# A nanobody against a Micrococcaceae serine aminopeptidase

The site on this serine aminopeptidase S33 domain-containing protein from Micrococcaceae posed a problem of mixed chemistry. Its helices and loops set arginines and aspartates among alanines and other nonpolar residues, so a binder had to cover greasy surface while accommodating charges of both signs.

Target sequence: MQSIEILKPHPQGVLAKSQTQWGVVLLHGFTAGPGSVLPWGQALATAGATVYILTLPGHGTTVSDLAQTSAGQWRRHVQQTVDYVLAQGHDRVAVAGLSLGGALALDAAAHRAVDATLLVNPALSFKPVDQLGVALSPFFQRIIPTVGPLAGDIKKAGVVEEAYDRTPVSAVAELAKLFRTVRRRLADISSPVTLYWSTQDHIVPPTTAKLLRRRMEPNLLRIVHMDNSYHVATLDNDAPLIYQDSVNTLLSLSGGDHGGTA

Starting nanobody (VHH): EVQLVESGGGVVQPGGSLRLSCAASGFTFSRYMMSWVRQAPGKGPEWVSSIHFDPKFTYYADSVKGRFTISRDNSKNTLYLQMNSLRPEDTALYYCAREGYPEGGYYDKSSQGTLVTVSS

Predicted structure:
């Protein structure tokens, strides 16, 4: 098992008083680490959730470790984390993720009955950029072991994502395998999905949202546009929107009873 | 600890019926997709049927469609396979499995299996 970081439930949080507490599996993006999602995790924990942040295989160490990591290893560690959280006695369980972490959250939601899925700019394909063209070519994969960074797409000044400064070509090929796998099972998702997507994202195309609309039941998908952020929106100008809306979403799902009398 | 215990195998004549059961414990059964898999003598494992966490969604291999029915009772943590119109080629070790989603190995727990023999 790679590392799992658990934020303590806040003693005075709305969800922390009894057996109604949310468990949230929170997943970071490609070449980055837990820091890209930690402020989001803190907002959820302050609202009473227990947050489990998984450091993905090959991340938080070296580029060489990531170069030797497969899509199967990412999926297995997420599966193990989700299964662990499902056994902890939470009333409800959510999966949440940024970018690659969003793809892995969708993967988990397609294979386990979770109660909510929260996505920030999930990756199910990439925009056509030169370094991805090189990374996905079978010929160049044998010759060029790394390309420039894919991380750091942040509009807010002075904010830096801690991520590798090179991207292993072999790991980009593993992303492509993962994306194909996840796309095939989107119709198996039977729980609410909230999608936060940046209109100025330079990494992930708008076709991700179109694909989710096409493959999922319409009443399960809610899309929230972010007009003032780039790809790493959890650290960008719209981060407060993500934090507040995701907290409200979980609270709303906990409250389930519409309370109406007619 | 996750446990899957199957029962209901035996010997039947062609055209007969059997009902397999799989009792699950050690996990929240209702949150997981479940499958039946069979392995005929000298052959590799063959997927037979799967059932979603929402029990109305069921999936079958072409070889068993119309003859086999998968179901689950989430209140009893039990998975079922009703096998009708059995044929000699259905002879196999049948086991239930909890679906994982790992590369190359998509079942993360399996029962030991119960033998079904279809012969005159």
């Amino acid at each position: 098992m790679q590392s799992i970081e658990i934020l303590k439930p806040h003693p005075q949080g709305v969800l922390a008083k009894s057996q109604t507490q949310w468990g949230v599996v929170l997943l970071h993006g490609f070449t980055a680490g837990p820091g890209s999602v930690l402020p989001w995790g803190q907002a959820l924990a302050t609202a009473g959730a227990t947050v489990y942040i998984l450091t993905l295989p090959g991340h938080g160490t070296t580029v060489s470790d990531l170069a030797q990591t497969s899509a199967g290893q990412w999926r297995r560690h997420v599966q193990q984390t989700v299964d662990y959280v499902l056994a902890q006695g939470h009333d409800r369980v959510a999966v949440a993720g940024l970018s690659l972490g969003g793809a892995l959250a969708l993967d988990a939601a397609a294979h386990r009955a979770v109660d909510a899925t929260l996505l920030v700019n999930p990756a199910l394909s990439f925009k056509p950029v030169d370094q991805l063209g090189v990374a996905l070519s079978p010929f160049f994969q044998r010759i060029i072991p790394t390309v420039g960074p894919l991380a750091g797409d942040i509009k807010k000044a002075g904010v830096v994502e801690e991520a590798y400064d090179r991207t292993p070509v072999s790991a980009v090929a593993e992303l492509a395998k993962l994306f194909r796998t996840v796309r095939r099972r989107l119709a198996d998702i039977s729980s609410p999905v909230t999608l936060y997507w940046s209109t100025q994202d330079h990494i992930v195309p708008p076709t991700t949202a179109k694909l989710l609309r096409r493959r999922m039941e319409p009443n399960l998908l809610r899309i929230v546009h972010m007009d003032n952020s780039y790809h790493v929106a959890t650290l960008d100008n719209d981060a407060p929107l993500i934090y507040q809306d995701s907290v409200n979403t979980l609270l709303s799902l906990s409250g389930g009873d519409h309370g109406g009398t007619a | 600890e996750v446990q899957l215990v199957e029962s209901g195998g035996g010997v039947v004549q062609p055209g007969g019926s059997l009902r397999l059961s799989c009792a699950a414990s050690g996990f929240t059964f209702s949150r997981y997709m479940m499958s039946w898999v069979r392995q005929a003598p000298g052959k590799g494992p063959e997927w037979v049927s799967s059932i979603h966490f929402d029990p109305k969604f069921t999936y079958y291999a072409d070889s068993v469609k119309g003859r086999f029915t998968i179901s689950r009772d989430n209140s009893k943590n039990t998975l079922y396979l009703q096998m009708n119109s059995l044929r000699p080629e259905d002879t196999a070790l049948y086991y239930c499995a909890r679906e994982g989603y790992p590369e190359g190995g998509y079942y993360d727990k399996s029962s030991q299996g119960t033998l079904v023999t279809v012969s005159s």

Every structure and outcome here was computed, and none was confirmed by experiment. Each variant was built on and compared with the baseline, the best design up to that point. Numbering runs sequentially along each chain and follows no antibody scheme.

## The CDR3 base and the loops around it

With R98K, the predicted result was about the same binding, and the starting design remained the baseline. At the base of the binder's CDR3, R98 had formed a salt bridge with target D83 while lying near the like charge of target R112. Lysine made no steady target contact, and binder D108 lost its salt bridge to R112. New hydrogen bonds, from binder E99 to target H111 and from the binder's G100 backbone to R112, may have offset these losses.

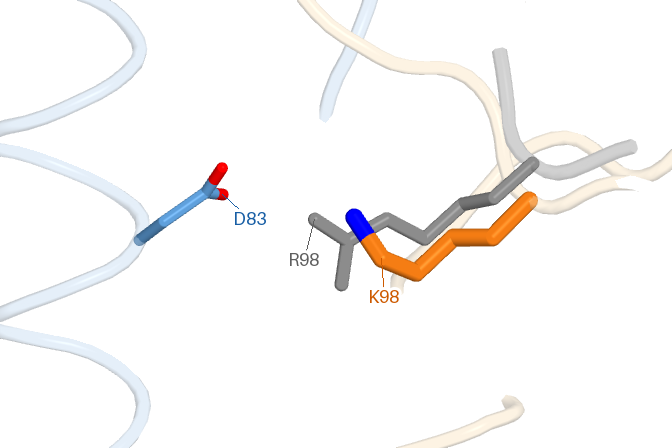
R98K is shown near target D83, with the old side chain in gray, the new one in orange and the target in blue. The close-ups each come from a single predicted structure, whose polar contacts are dashed; some don't hold up in repeat predictions, and the text doesn't count them.

R31N+Y101F was expected to weaken binding greatly. In the binder's CDR1, R31 had rested against target L86 and A113, hydrogen-bonded to the A113 backbone and paired with D115. In CDR3, Y101 had lain against target R75, Q79, D107, A108 and H111. The swaps removed a charge and a hydroxyl, but the variant could not be placed reliably, and this pair alone did not show which loss mattered.

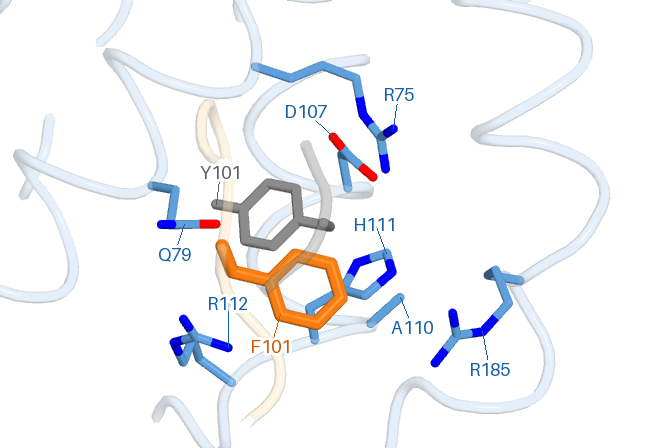
Y101F is overlaid on the earlier pose, near target R75, Q79, D107 and H111.

The H52Y+E103W variant was modelled as binding far less strongly than the baseline. H52 in the binder's CDR2 had hydrogen-bonded to the backbone of target D188, while E103 in CDR3 had touched target G72. No dependable pose emerged. Either larger ring could have crowded the interface, though their effects were not separable.

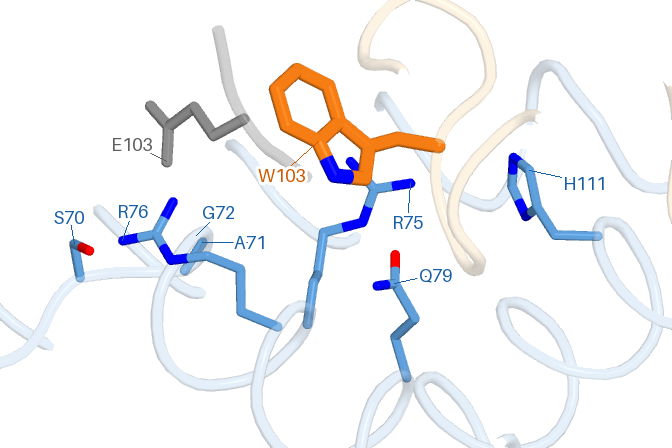
E103W is overlaid on the earlier pose, near target G72, R75 and R76.

## CDR2 and the polar contacts

Following F53M, predicted affinity decreased. The binder's F53 had nestled against target H111, R112 and A113, and methionine reached the same residues, so the contacts did not explain the drop. A flat, rigid ring may have fitted this stretch better than a flexible chain.

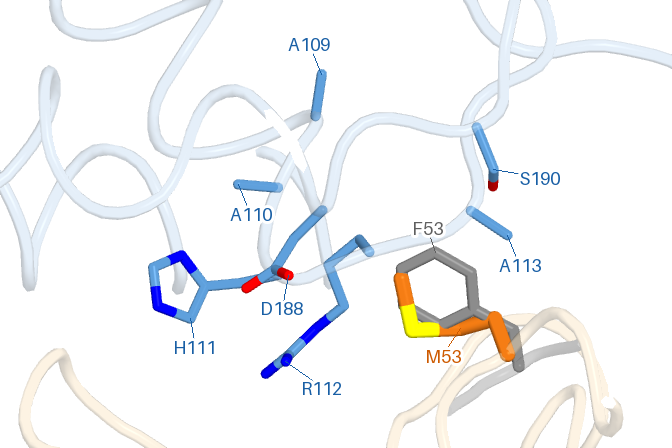
F53M is shown beside target H111, R112 and A113.

With H52F+D108S, the computed result was a large loss of binding. Phenylalanine could not supply the hydrogen bond from binder H52 to target D188. At the end of CDR3, serine removed the carboxylate through which binder D108 had engaged target Q79 and R112, along with its possible repulsion from target D83. The variant had no trustworthy placement, and neither swap could be singled out.

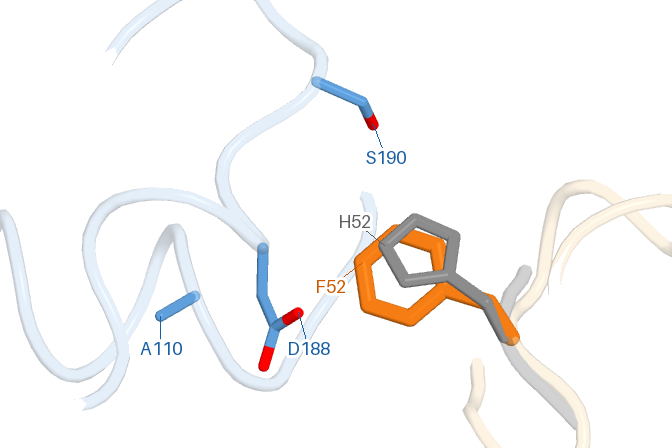
H52F is overlaid on the earlier pose, near target A110, D188 and S190.

## The aromatic rings facing the helices

Y32F+G100A was predicted to weaken binding. Without its hydroxyl, binder residue 32 lost the hydrogen bond to target D83, and it also left target L86. Binder G100 had only grazed the target, whereas A100 made a backbone hydrogen bond to target R112. The pose shifted, with binder H52 trading target D188 for A110 and binder Y101 no longer resting on target R75 and Q79. Either the missing hydroxyl or the added methyl could have driven this movement.

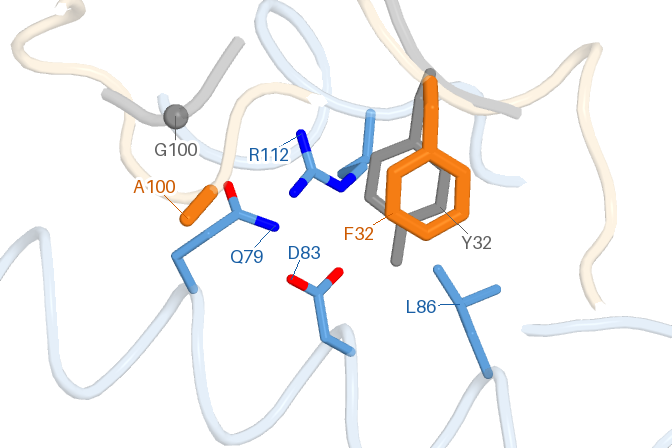
Y32F+G100A is shown with target Q79, D83, L86 and R112.

The variant with Y101F alone was modelled as binding about as strongly as the baseline, and it was not kept. Phenylalanine preserved the backbone hydrogen bonds to target R75 and Q79, added one to H111 and extended its packing to V78 and R112. The hydroxyl therefore seemed dispensable, which pointed to R31N as the likelier cause of the earlier R31N+Y101F loss.

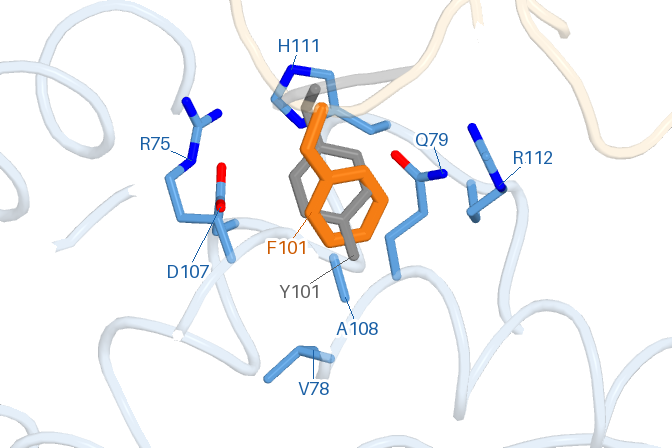
Y101F is shown among target R75, V78, Q79, H111 and R112.

Following F53Y, predicted affinity increased, and this variant became the baseline. The ring stayed against target H111, R112 and A113, while the residue gained hydrogen bonds to the backbone of target A109 and S190. Neighbouring binder D54 also engaged S190, although binder D108 lost its salt bridge to R112. Tyrosine probably suited this spot because it kept the aromatic surface and offered a hydroxyl to nearby backbone groups.

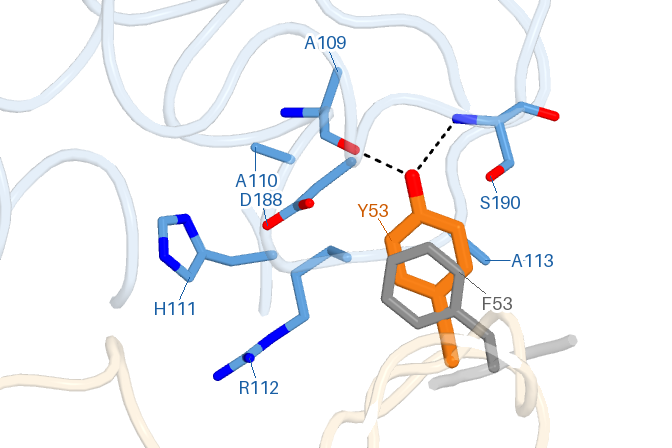
F53Y is shown with target A109, H111, R112, A113 and S190.

## CDR1 and the middle of CDR3

With M33F+P102A, the computed result was improved binding, and both swaps joined F53Y in the baseline. Binder M33 and P102 had scarcely reached the target. F33 now lay against target H111 and D188, while A102 met target R75 and R76 and made a backbone hydrogen bond to Q79. Elsewhere, binder T28 gained a hydrogen bond to target L86, and binder D54 let go of target S190. The ring may have filled a gap, and replacing proline freed a backbone NH, but the gain belonged to the pair.

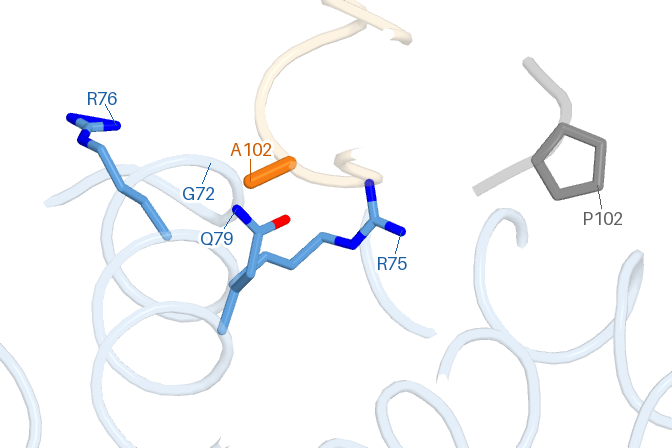
P102A is shown near target R75, R76 and Q79, with the old binder overlaid on the new pose.

R31T+F33Y was expected to weaken binding sharply. Threonine lacked the reach and charge that had let binder R31 pair with target D115, and tyrosine added a hydroxyl to a ring that had sat against target H111 and D188. No reliable pose was found. The outcome echoed the earlier removal of R31, although F33Y could also have contributed.

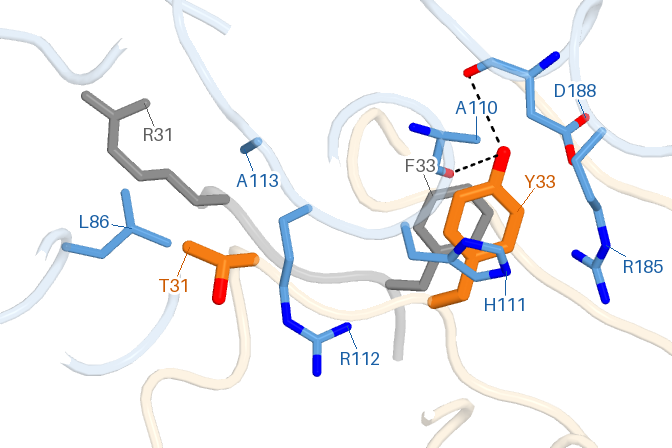
R31T+F33Y is shown with target L86, H111, A113 and D188.

The Y32W+E99G variant was modelled as binding far more weakly than the baseline. Binder Y32 had hydrogen-bonded to target D83 and leaned on L86 and R112, and the backbone of binder E99 had bonded to that same arginine. Tryptophan brought bulk without the hydroxyl, while glycine may have loosened CDR3. With the placement uncertain, both explanations stayed tentative.

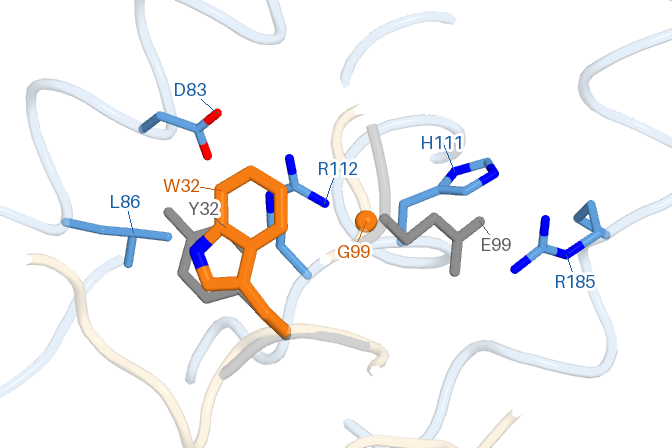
Y32W+E99G is overlaid on the earlier pose, near target D83, L86, R112 and R185.

## Binder position 101 and its partners

Following H52Y+Y101N, predicted affinity fell steeply. Binder H52 had both touched and hydrogen-bonded to target D188, and binder Y101 had spanned target R75, Q79, D107, H111 and R112. Asparagine offered much less packing surface, but no convincing pose was available to check this. Every variant that replaced H52 had fared badly, always alongside a second swap, so the cause stayed open.

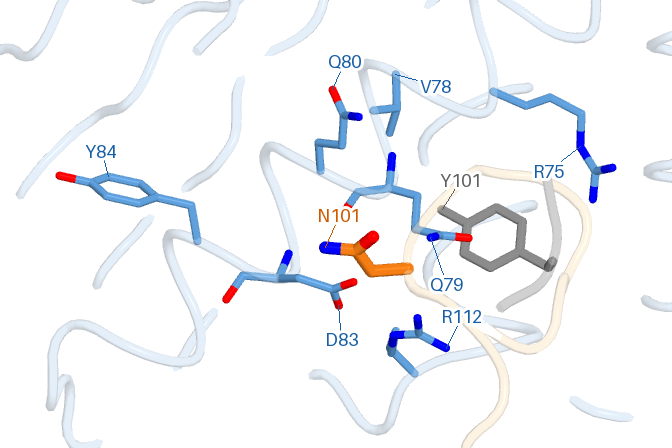
Y101N is overlaid on the earlier pose, near target R75, V78, Q79 and R112.

With Y101Q+D108S, the computed result was a large loss of binding. Glutamine put a flexible polar chain in place of the ring, and serine removed the salt bridge that binder D108 made with target R112 in this baseline. The variant could not be positioned with confidence. A need for a ring at binder position 101 was plausible, but D108S had also appeared in an earlier large loss.

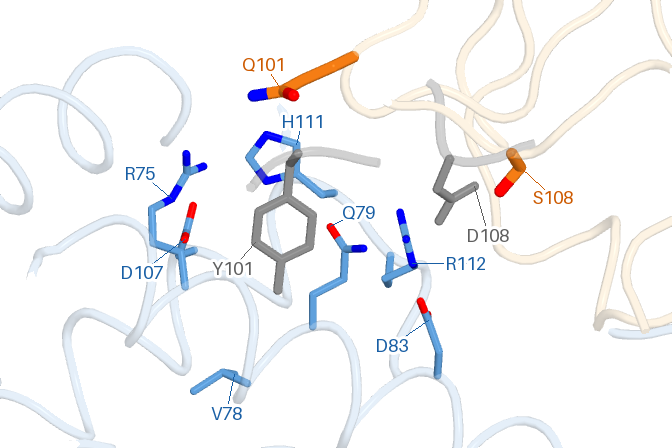
Y101Q+D108S is overlaid on the earlier pose, near target Q79, D83, H111 and R112.

Y53W+Y101F was predicted to strengthen binding, and the pair entered the baseline. Binder W53 gave up tyrosine's hydrogen bonds to the target backbone, but it covered target A110 as well as H111, R112 and A113, and hydrogen-bonded to S190. Binder F101 kept its backbone hydrogen bonds and exchanged packing against target R75 for V78 and A108. Binder R98 also regained its salt bridge with target D83. Better coverage of nonpolar surface was a possible reason for the joint gain.

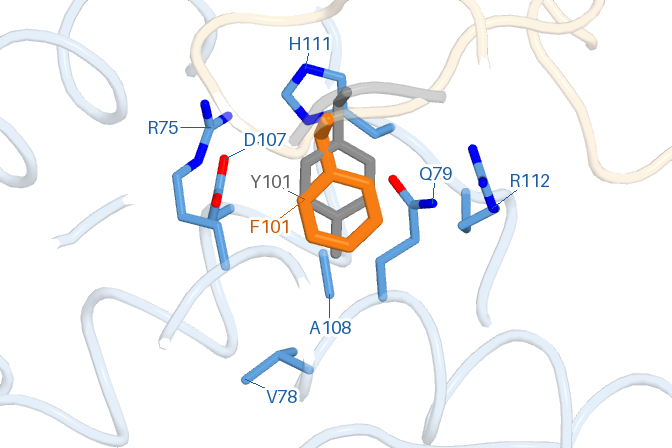
Y101F is shown among target V78, Q79, D107, A108 and H111.

The F101Y variant was modelled as binding less strongly than the baseline, so F101 stayed. Tyrosine retained the backbone hydrogen bonds to target R75 and Q79 but lost contact with V78, suggesting that the hydroxyl hindered a close fit there. Since the two rings had performed alike in the starting design, the preference apparently depended on the surrounding swaps.

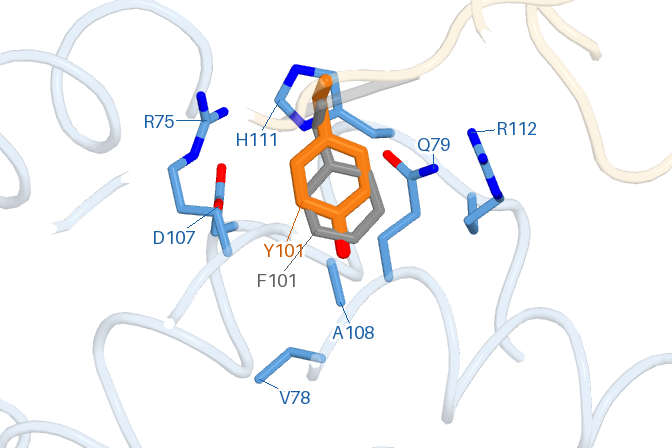
F101Y is shown among target R75, V78, Q79 and A108.

## The whole interface

The best design carried M33F+F53W+Y101F+P102A relative to the start. Its predicted binding was far better than that of the starting nanobody, and its interface was modelled with moderate confidence.

Final sequence: EVQLVESGGGVVQPGGSLRLSCAASGFTFSRYFMSWVRQAPGKGPEWVSSIHWDPKFTYYADSVKGRFTISRDNSKNTLYLQMNSLRPEDTALYYCAREGFAEGGYYDKSSQGTLVTVSS

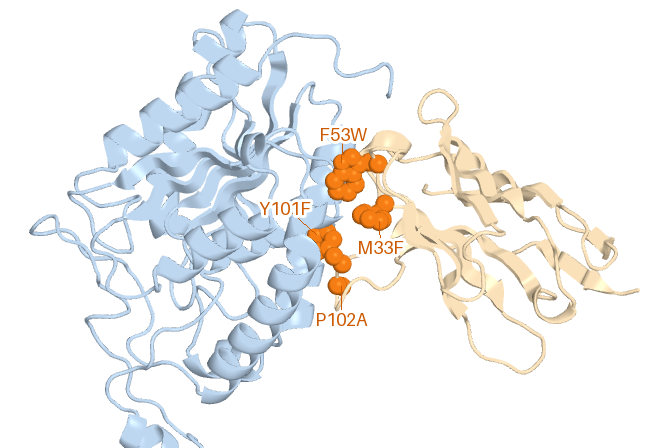
The final complex is shown with the target in pale blue, the binder in pale orange and the side chains that differ from the start as orange spheres.

The predictions favored aromatic rings at binder positions 53 and 101, both beside target H111 and R112. At 53 they preferred a ring able to hydrogen-bond, either tyrosine or tryptophan, though tryptophan's own advantage was never isolated. At 101, phenylalanine matched or beat tyrosine, depending on context. Binder F33 and A102 were favored as a pair, adding contact with target D188 and the helix bearing R76 and Q79.

Around these, the favored designs kept the binder's polar anchors: a long cation at 31 for target D115, tyrosine at 32 for target D83, histidine at 52 for the target D188 backbone and aspartate at 108 for target Q79 and R112. That evidence came from paired swaps and was clearest for R31, whereas binder position 98 tolerated lysine. The predictions argued against methionine at 53 and, with less certainty about the individual swaps, against short neutral residues at 31, amides at 101, larger rings at 52 and serine at 108.